# Fitting an antibody to an Acinetobacter DUF2237 protein

How does an antibody grip a surface that is both oily and acidic? This site on a DUF2237 domain-containing protein from Acinetobacter is mostly helical, with aromatic and aliphatic side chains among aspartates. A binder must cover the nonpolar parts without cutting charged groups off from water or another partner.

Target sequence: MSIHPDPNINRLNVLGEPLSSCCFDPITGYFRNGFCHTATTDLGQHTVCAQMTSEFLNYSQKVGNDLITPFPEAGFPGLKPGDFWCICVTRWVDAYQDGYAPPIKIQACHQAALSYVPLDVLMDYAV

Starting antibody Fv: VH: EVKLVESGGDLVKPGGSLKLSCAASGFTFSKYDMSWVRQTPDKRLEWVATITHKKKKKYYPDSVKGRFTISRDNAKNTLYLQIDSLKSEDTAIYFCARANYFSIMDYWGQGTSVTVSS VL: DIVMTQSPATLSVTPGDRVSLSCRASQTVLINLHWYQQKSHESPRLLIKFGSERDSGIPSRFSGSGSGSDFTLSINSVEPEDVGVYYCQNGYTSSITFGGGTKLEIK

Computed backbone of the complex, before any changes:
């Protein structure tokens, strides 16, 4: 039962500093606590705090990751350009490869995101 | 079929310059990061440059920074490496590589040989 | 730069043997570690990405494991065509580094 994030694995962001909140309105995160916290049960690795763009939202829908349509049963409000949301790191790197990677709030990206992408590459997209 | 063909390798004297080319085909060149990796005579692999596909950012190790310049011409599907102030330690086979997710080099060319000798 | 140290330098085996090739990073790379094979007179070929994911077309006898700073490439039943040099590669930093390689040969 992953009701609460484990503080031992959720301390640090990609800079090696204390992990900052991503967004509370809409309230984001795997635990819906406003942070890009993760757990072993978080198979998607929702570790990247991304700022939604029209380009990324449309791209995501096209590739089978619909971030626009609300899904209230999972606490997913549907996203609009400008919203911040904790997204799967693999979805972010797929978008990077396809040329649609959105900007990110670097201080709110969980350190585990570095499993798939170097810090300097993430820094190129920091807002 | 992804194909990468390097050219421009030569025998050169120390202090000289050389421009390597890599002709790409079989994929949308403009959508991929591209890298140069060299293999020295002792068979060690050494990454020497990457240029990203979207922002055209250039990355180099400290050992070649200031002497090596990577560039690309997406209209010609060609990657370049300008090598200035050549040193004996630059003697190697230079491979052109297609990078996926920045650092995963999923296709490599056959290489072009650079020899720096007095 | 992250130093990638591979061992052994050379591994002599008989076809059918199970073998393990070690790669150690000087600091954690999490799972951002890739493996390549280079056969004699050929360019390198991607085998394993992100520590354990086989690239398309790579035989199932190849597997990767490990995380952090200690990684293993395993071949569960070596075949004669597996002769070559195997390299690990750091993908954790934008300053990409390779290990020194392990040469696999048949007795």

All structures and binding effects here come from prediction, not from laboratory testing. Numbering is sequential along each chain; antibody residues are marked VH or VL, and unmarked ones are the target's. Each candidate is built on and compared with the template, the best design so far.

## VH p.Lys54Gln/p.Ser103Thr

VH Lys54, in CDR-H2, hydrogen-bonds to the Gly99 backbone, while VH Ser103, in CDR-H3, has no lasting contact. Do these mutations reduce affinity?

No, predicted affinity increases, and this becomes the template. VH Gln54 rests against Tyr96, VH Thr103 brushes Pro118, and VH Lys31 gains a salt bridge to Asp98. Better coverage of nonpolar surface may help, though neither mutation can take sole credit.

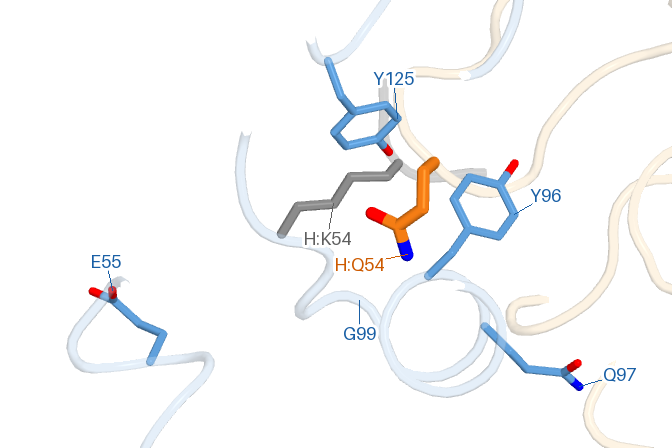
VH p.Lys54Gln near Tyr96, Gln97 and Gly99, with the old side chain gray, the new one orange and target residues blue. The close-ups each come from a single predicted structure, whose polar contacts are dashed; some don't hold up in repeat predictions, and the text doesn't count them.

## VH p.Thr103Val / VL p.Thr93Val

Both threonines, in the CDR3 loops, graze Pro118. Does the candidate gain or lose affinity?

It loses a great deal of predicted affinity. VL Val93 presses on Tyr116 and Pro118, but VH Val103 has no stable contact, the pose shifts, and CDR-H1 loses links to Tyr96, Gln97 and Asp98. The added packing apparently fails to compensate.

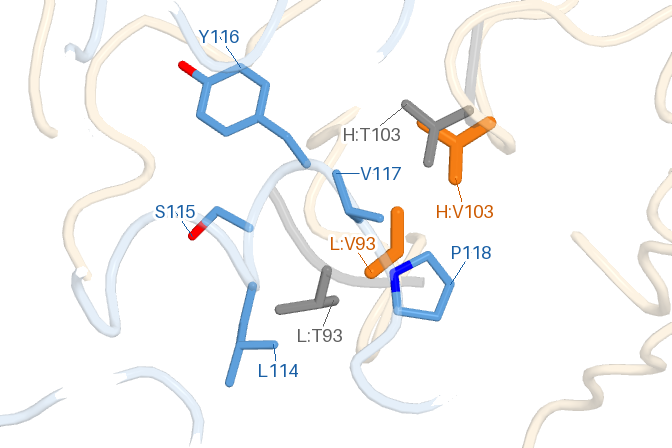
VH p.Thr103Val / VL p.Thr93Val near Tyr116 and Pro118, with the old binder overlaid on the new pose.

## VL p.Ile31Ala/p.Phe50Met

VL Ile31, in CDR-L1, lies against Ser115, and VL Phe50, in CDR-L2, against Tyr116. What is the binding outcome?

A large predicted reduction. Both replacements merely skim Ser115, and VH Tyr101 also loses Tyr116. Removing a branched side chain and a ring probably leaves this patch poorly covered.

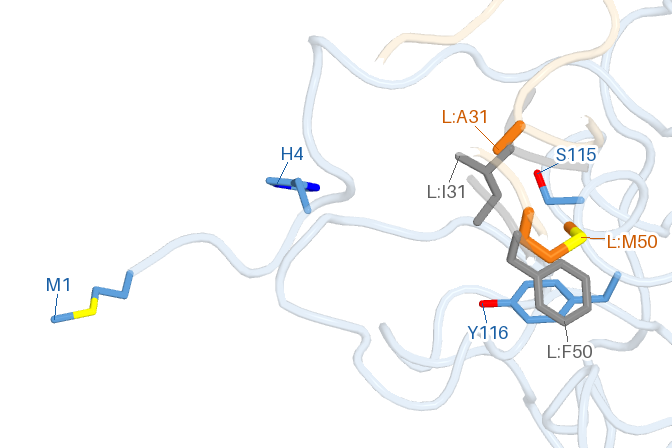
VL p.Ile31Ala/p.Phe50Met beside Ser115 and Tyr116.

## VH p.Thr52Arg/p.Gln54Arg/p.Ile104Phe / VL p.Ser95Leu

VH Thr52 grazes Tyr96 and VH Gln54 packs against it; VH Ile104 and VL Ser95 make no consistent contact. Is this candidate a poorer binder than the template?

Yes, it is predicted to be far poorer. No reliable pose emerges, so contacts cannot explain why. All four side chains grow, making crowding one possibility.

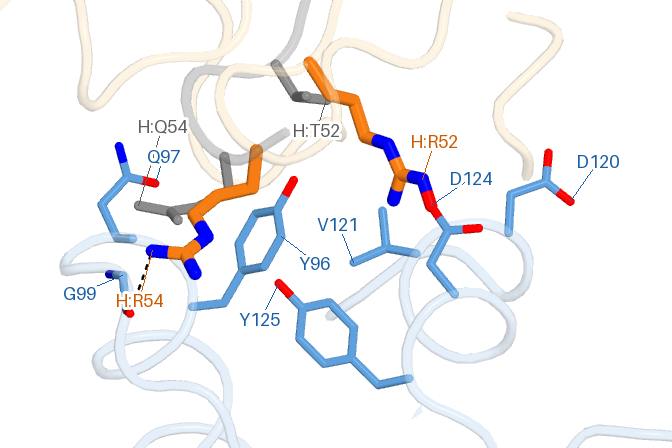
VH p.Thr52Arg/p.Gln54Arg near Tyr96, Gln97 and Asp124.

## VL p.Glu53Val/p.Gly91Leu

VL Glu53 has no regular target partner, and VL Gly91, in CDR-L3, just reaches Pro118. Do the mutations strengthen binding?

No, modelled binding weakens sharply. VL Val53 still has no partner. VL Leu91 meets Val117 and Pro118, but the antibody shifts and CDR-H1 loses contacts with Tyr96, Gln97 and Asp98. Leucine may act as a wedge where glycine allows a close approach.

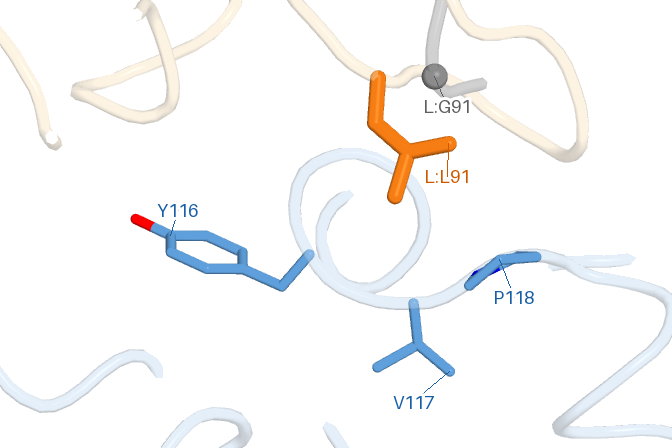
VL p.Gly91Leu beside Tyr116, Val117 and Pro118.

## VH p.Thr52Arg/p.His53Asn

VH Thr52 lightly touches Tyr96, while VH His53 packs against Tyr96 and Gln97 and hydrogen-bonds to both backbones. Does this pair reduce affinity?

No, computed affinity rises, giving a new template. VH Asn53 keeps the Tyr96 packing and Gln97 bond, and VH Arg52 grazes Tyr96, Asp120 and Val121. VH Gln54 now bonds to the Tyr96 backbone, and VH Tyr59 switches its hydrogen bond from Asp124 to Asp120. The gain plausibly comes from the whole loop resettling.

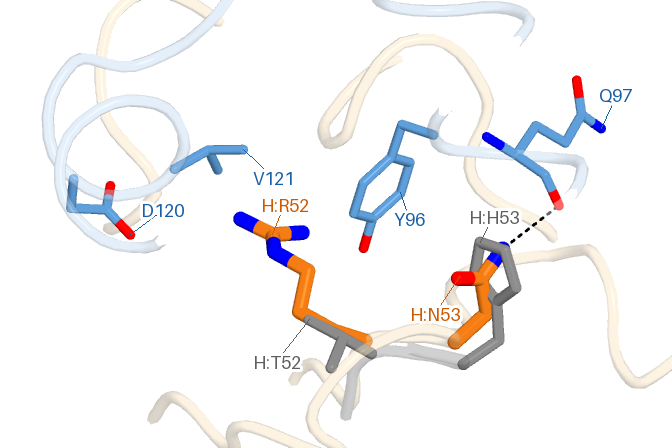
VH p.Thr52Arg/p.His53Asn near Tyr96, Gln97, Asp120 and Val121.

## VH p.Lys57Asn / VL p.Ile31Met

VH Lys57 forms a salt bridge with Asp124, and VL Ile31 sits against Ser115. Is affinity gained or lost?

Neither; predicted affinity is about unchanged, and the template stays. VH Asn57 hydrogen-bonds to Asp124, and the VL Met31 backbone bonds to Ser115. A neutral donor may be enough for this aspartate.

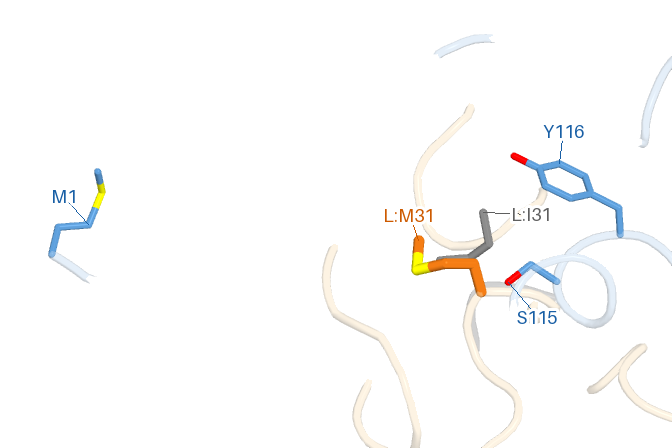
VL p.Ile31Met near Ser115 and Tyr116.

## VH p.Asp33Ala / VL p.Tyr92Val

VH Asp33, in CDR-H1, hydrogen-bonds to and packs against Tyr96; VL Tyr92, in CDR-L3, covers Leu114. What happens to binding?

It falls in the prediction. VH Ala33 loses Tyr96, as does VH Asn53, while VL Val92 makes a backbone-to-backbone bond with Leu119. A new VH Arg52 salt bridge to Asp124 does not rescue it. Lost packing may contribute, but the cost cannot be assigned to either mutation.

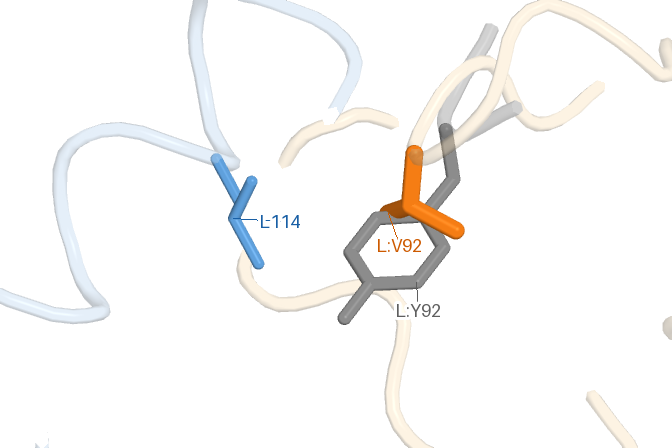
VL p.Tyr92Val beside Leu114.

## VH p.Ala99Asn/p.Ile104Met / VL p.Val29Leu/p.Asn32Ser

Of these four, only VL Asn32 steadily engages the target, lying against Ser115 and bonding to the Leu114 and Ser115 backbones. Is the candidate a poorer binder?

No, it is predicted to be better, and all four mutations enter the template. VL Ser32 keeps only the Ser115 interactions, the other three still lack stable contacts, and VH Lys57 gains a salt bridge to Asp120. Direct contacts explain little; the mutations may adjust how the loops sit.

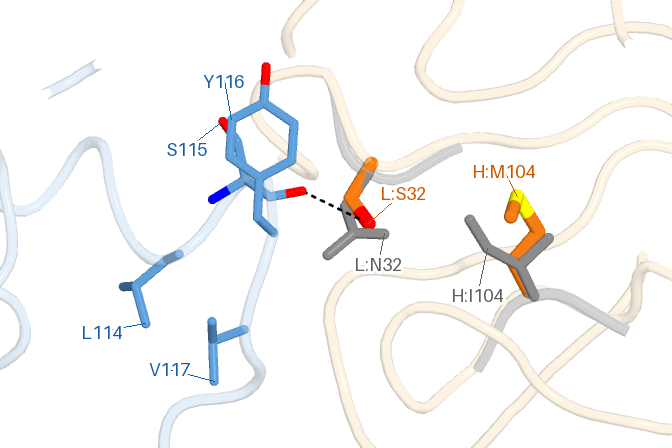
VH p.Ile104Met / VL p.Asn32Ser near Leu114, Ser115 and Tyr116.

## VH p.Asp33Glu/p.Gln54Arg / VL p.Ser32Asn/p.Tyr92Val

VH Asp33 and VH Gln54 both hold Tyr96, VL Ser32 bonds to the Ser115 backbone, and VL Tyr92 covers Leu114. Does stronger binding result?

No, predicted binding weakens. VH Glu33 keeps Tyr96 and VL Asn32 regains the Leu114 bond, but VH Arg54 moves to Gln97 and Gly99, and VL Val92 only skims Leu114, Pro118 and Leu119. The VH Lys57 bridge to Asp120 also goes. Arginine may be too long to settle on Tyr96, though it is not tested alone.

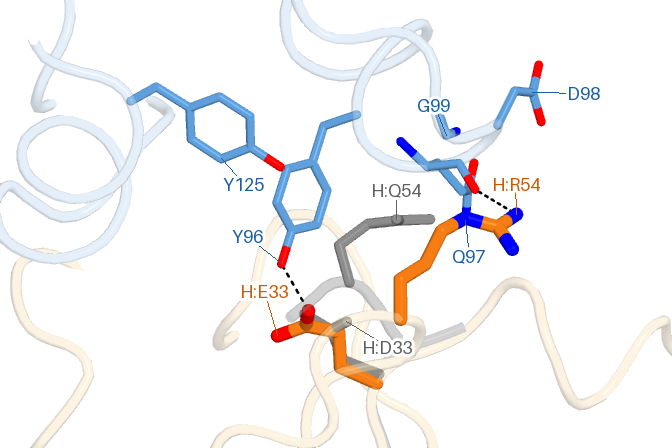
VH p.Asp33Glu/p.Gln54Arg near Tyr96, Gln97 and Gly99.

## VH p.Arg52Phe/p.Asn53Ser

VH Arg52 brushes Tyr96 and Val121, and VH Asn53 rests on Tyr96. Do these mutations lower affinity?

No, modelled affinity holds steady, and the template is kept. VH Phe52 packs against Val121, while VH Ser53 hardly reaches Tyr96. One contact may offset the other, and the arginine's charge seems dispensable.

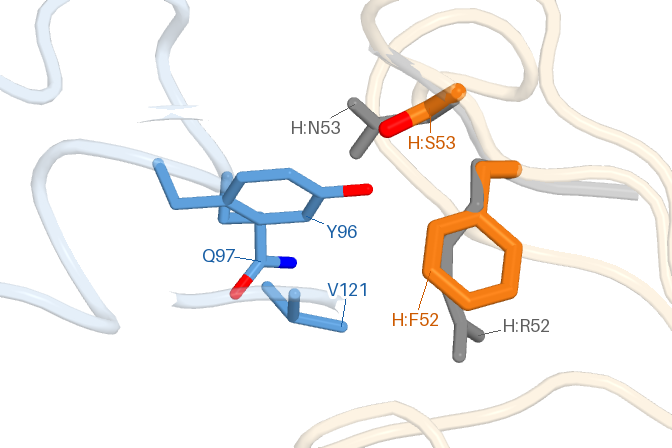
VH p.Arg52Phe/p.Asn53Ser near Tyr96 and Val121.

## VH p.Tyr101Asp / VL p.Phe50Met

VH Tyr101, in CDR-H3, spans Thr90, Val93 and Tyr116, and VL Phe50 also meets Tyr116. Does affinity rise or fall?

It is predicted to fall steeply. VL Met50 still reaches Tyr116, but VH Asp101 keeps only Val93, and VL Ser32 loses its Ser115 packing. A short, charged side chain is probably a poor substitute for a ring on this largely nonpolar patch.

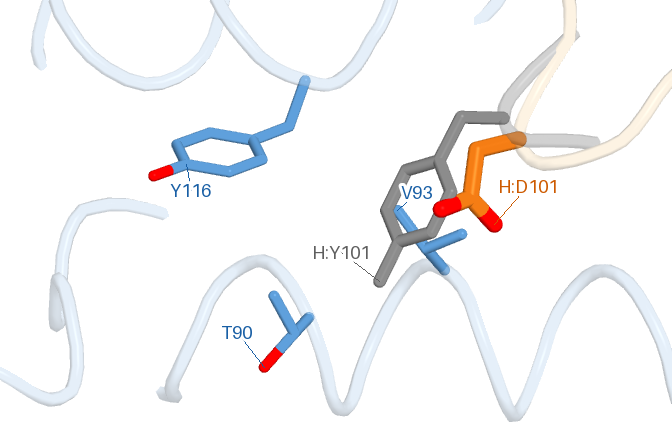
VH p.Tyr101Asp near Thr90, Val93 and Tyr116.

## VH p.Lys31Gly/p.Asp33Pro/p.Asn100Pro/p.Phe102Met

VH Lys31 pairs with Asp98, VH Asp33 holds Tyr96, and VH Asn100 grazes Gln97. VH Phe102 nestles among Val93, Tyr96, Val117, Pro118 and Val121. What is the effect on binding?

A large computed reduction. The glycine and both prolines only brush Gln97, VH Tyr32 lets go of it, and VH Met102 loses Val93 and Val117. Lost polar bonds, thinner packing and proline's backbone constraints could all contribute.

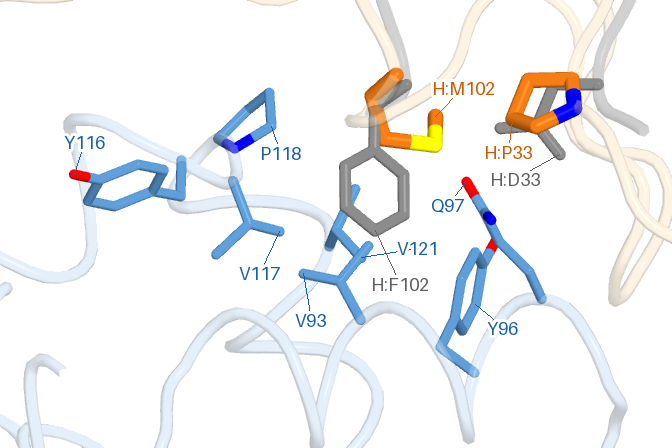
VH p.Asp33Pro/p.Phe102Met among Val93, Tyr96, Pro118 and Val121.

## VH p.Arg52Tyr/p.Tyr101Leu

VH Arg52 touches Tyr96 and Val121 lightly, while VH Tyr101 covers Thr90, Val93 and Tyr116. Does this candidate bind more poorly?

Yes, much more poorly in the prediction. VH Tyr52 packs against Val121, but VH Leu101, like aspartate before it, retains only Val93. Since a ring at VH 52 is tolerated earlier, VH 101 is the likelier cause: hydrophobicity seems no substitute for tyrosine's reach.

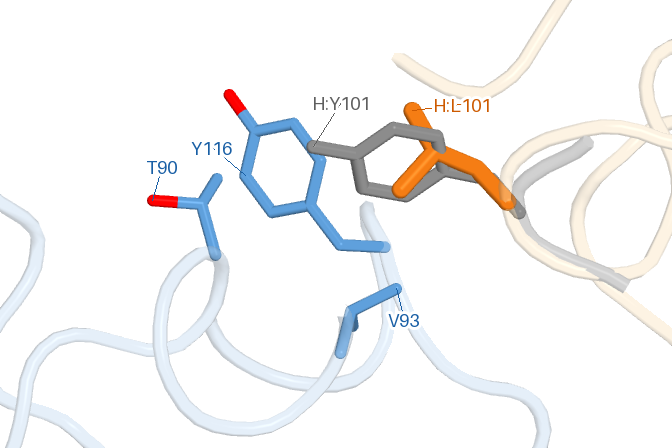
VH p.Tyr101Leu near Thr90, Val93 and Tyr116.

## VH p.Tyr59Lys / VL p.Ile31Leu

VH Tyr59, in CDR-H2, leans on and hydrogen-bonds to Asp120, and VL Ile31 abuts Ser115. Does binding become stronger?

No, predicted binding matches the template, which stays. VH Lys59 forms a salt bridge with Asp120 as VH Lys57 loses its own, suggesting a simple exchange. VL Leu31 keeps the Ser115 packing and adds a backbone hydrogen bond.

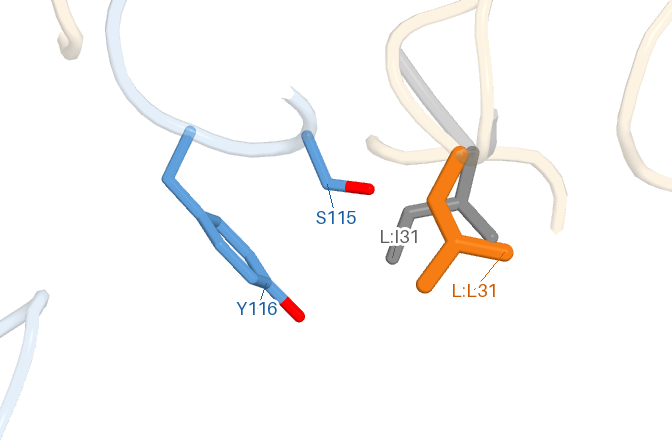
VL p.Ile31Leu beside Ser115 and Tyr116.

## VH p.Asp33Gly/p.Lys55Gly/p.Asn99Leu / VL p.Tyr92Val

VH Asp33 holds Tyr96, VH Lys55 lies along Asp124 and Tyr125, VH Asn99 has no stable contact, and VL Tyr92 covers Leu114. Do these mutations reduce affinity?

No, predicted affinity stays about level, and the template remains. VL Val92 packs against Leu114, but none of the three new VH residues engages the target, and VH Gln54 loses Tyr96. The contacts do not explain this tolerance, which suggests that neither VH Asp33 nor VL Tyr92 is indispensable.

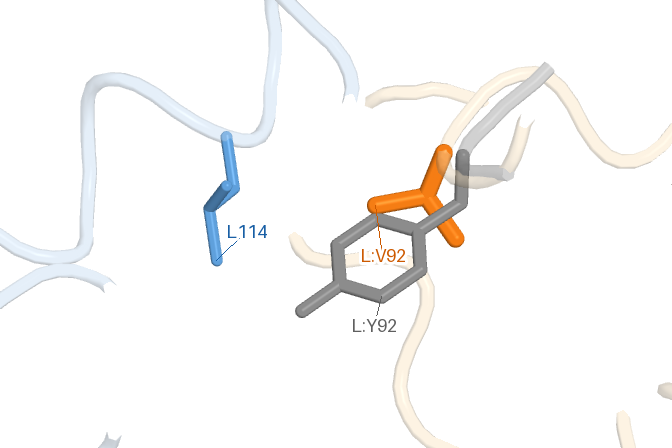
VL p.Tyr92Val next to Leu114.

## What does this target want from a binder?

The best design carries VH p.Thr52Arg/p.His53Asn/p.Lys54Gln/p.Ala99Asn/p.Ser103Thr/p.Ile104Met and VL p.Val29Leu/p.Asn32Ser. It is predicted to bind far better than the starting antibody, with a confidently modelled interface.

Its sequence is: VH: EVKLVESGGDLVKPGGSLKLSCAASGFTFSKYDMSWVRQTPDKRLEWVATIRNQKKKKYYPDSVKGRFTISRDNAKNTLYLQIDSLKSEDTAIYFCARNNYFTMMDYWGQGTSVTVSS VL: DIVMTQSPATLSVTPGDRVSLSCRASQTLLISLHWYQQKSHESPRLLIKFGSERDSGIPSRFSGSGSGSDFTLSINSVEPEDVGVYYCQNGYTSSITFGGGTKLEIK

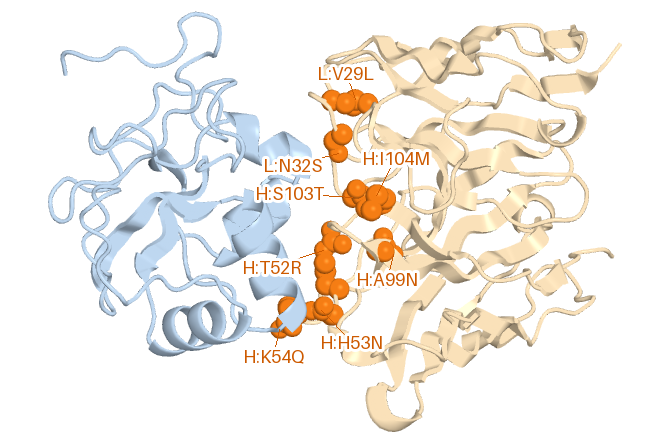
The whole final complex, with the target pale blue, the binder pale orange and side chains that differ from the start as orange spheres.

The predictions favor an aromatic center: VH Tyr101 across Thr90, Val93 and Tyr116, VH Phe102 among Val93, Tyr96, Val117, Pro118 and Val121, and VL Phe50 against Tyr116. Every candidate replacing one of these rings fares far worse, although always alongside other mutations.

Around that center, they favor neutral polar side chains at VH 53 and 54 beside Tyr96, a sizeable nonpolar one at VL 31, and a small hydrogen-bonding one at VL 32 against Ser115. VH Tyr32 holds Gln97, and VH Lys31 pairs with Asp98. Asp120 and Asp124 suit lysines or neutral donors at VH 57 and 59, with no sign that another lysine helps.

The predictions argue, with the same caveat, against bulk at VL 91, arginine at VH 54 and paired valines at VH 103 and VL 93. New packing near Pro118 appears to be a poor trade when it pulls CDR-H1 away from Tyr96, Gln97 and Asp98.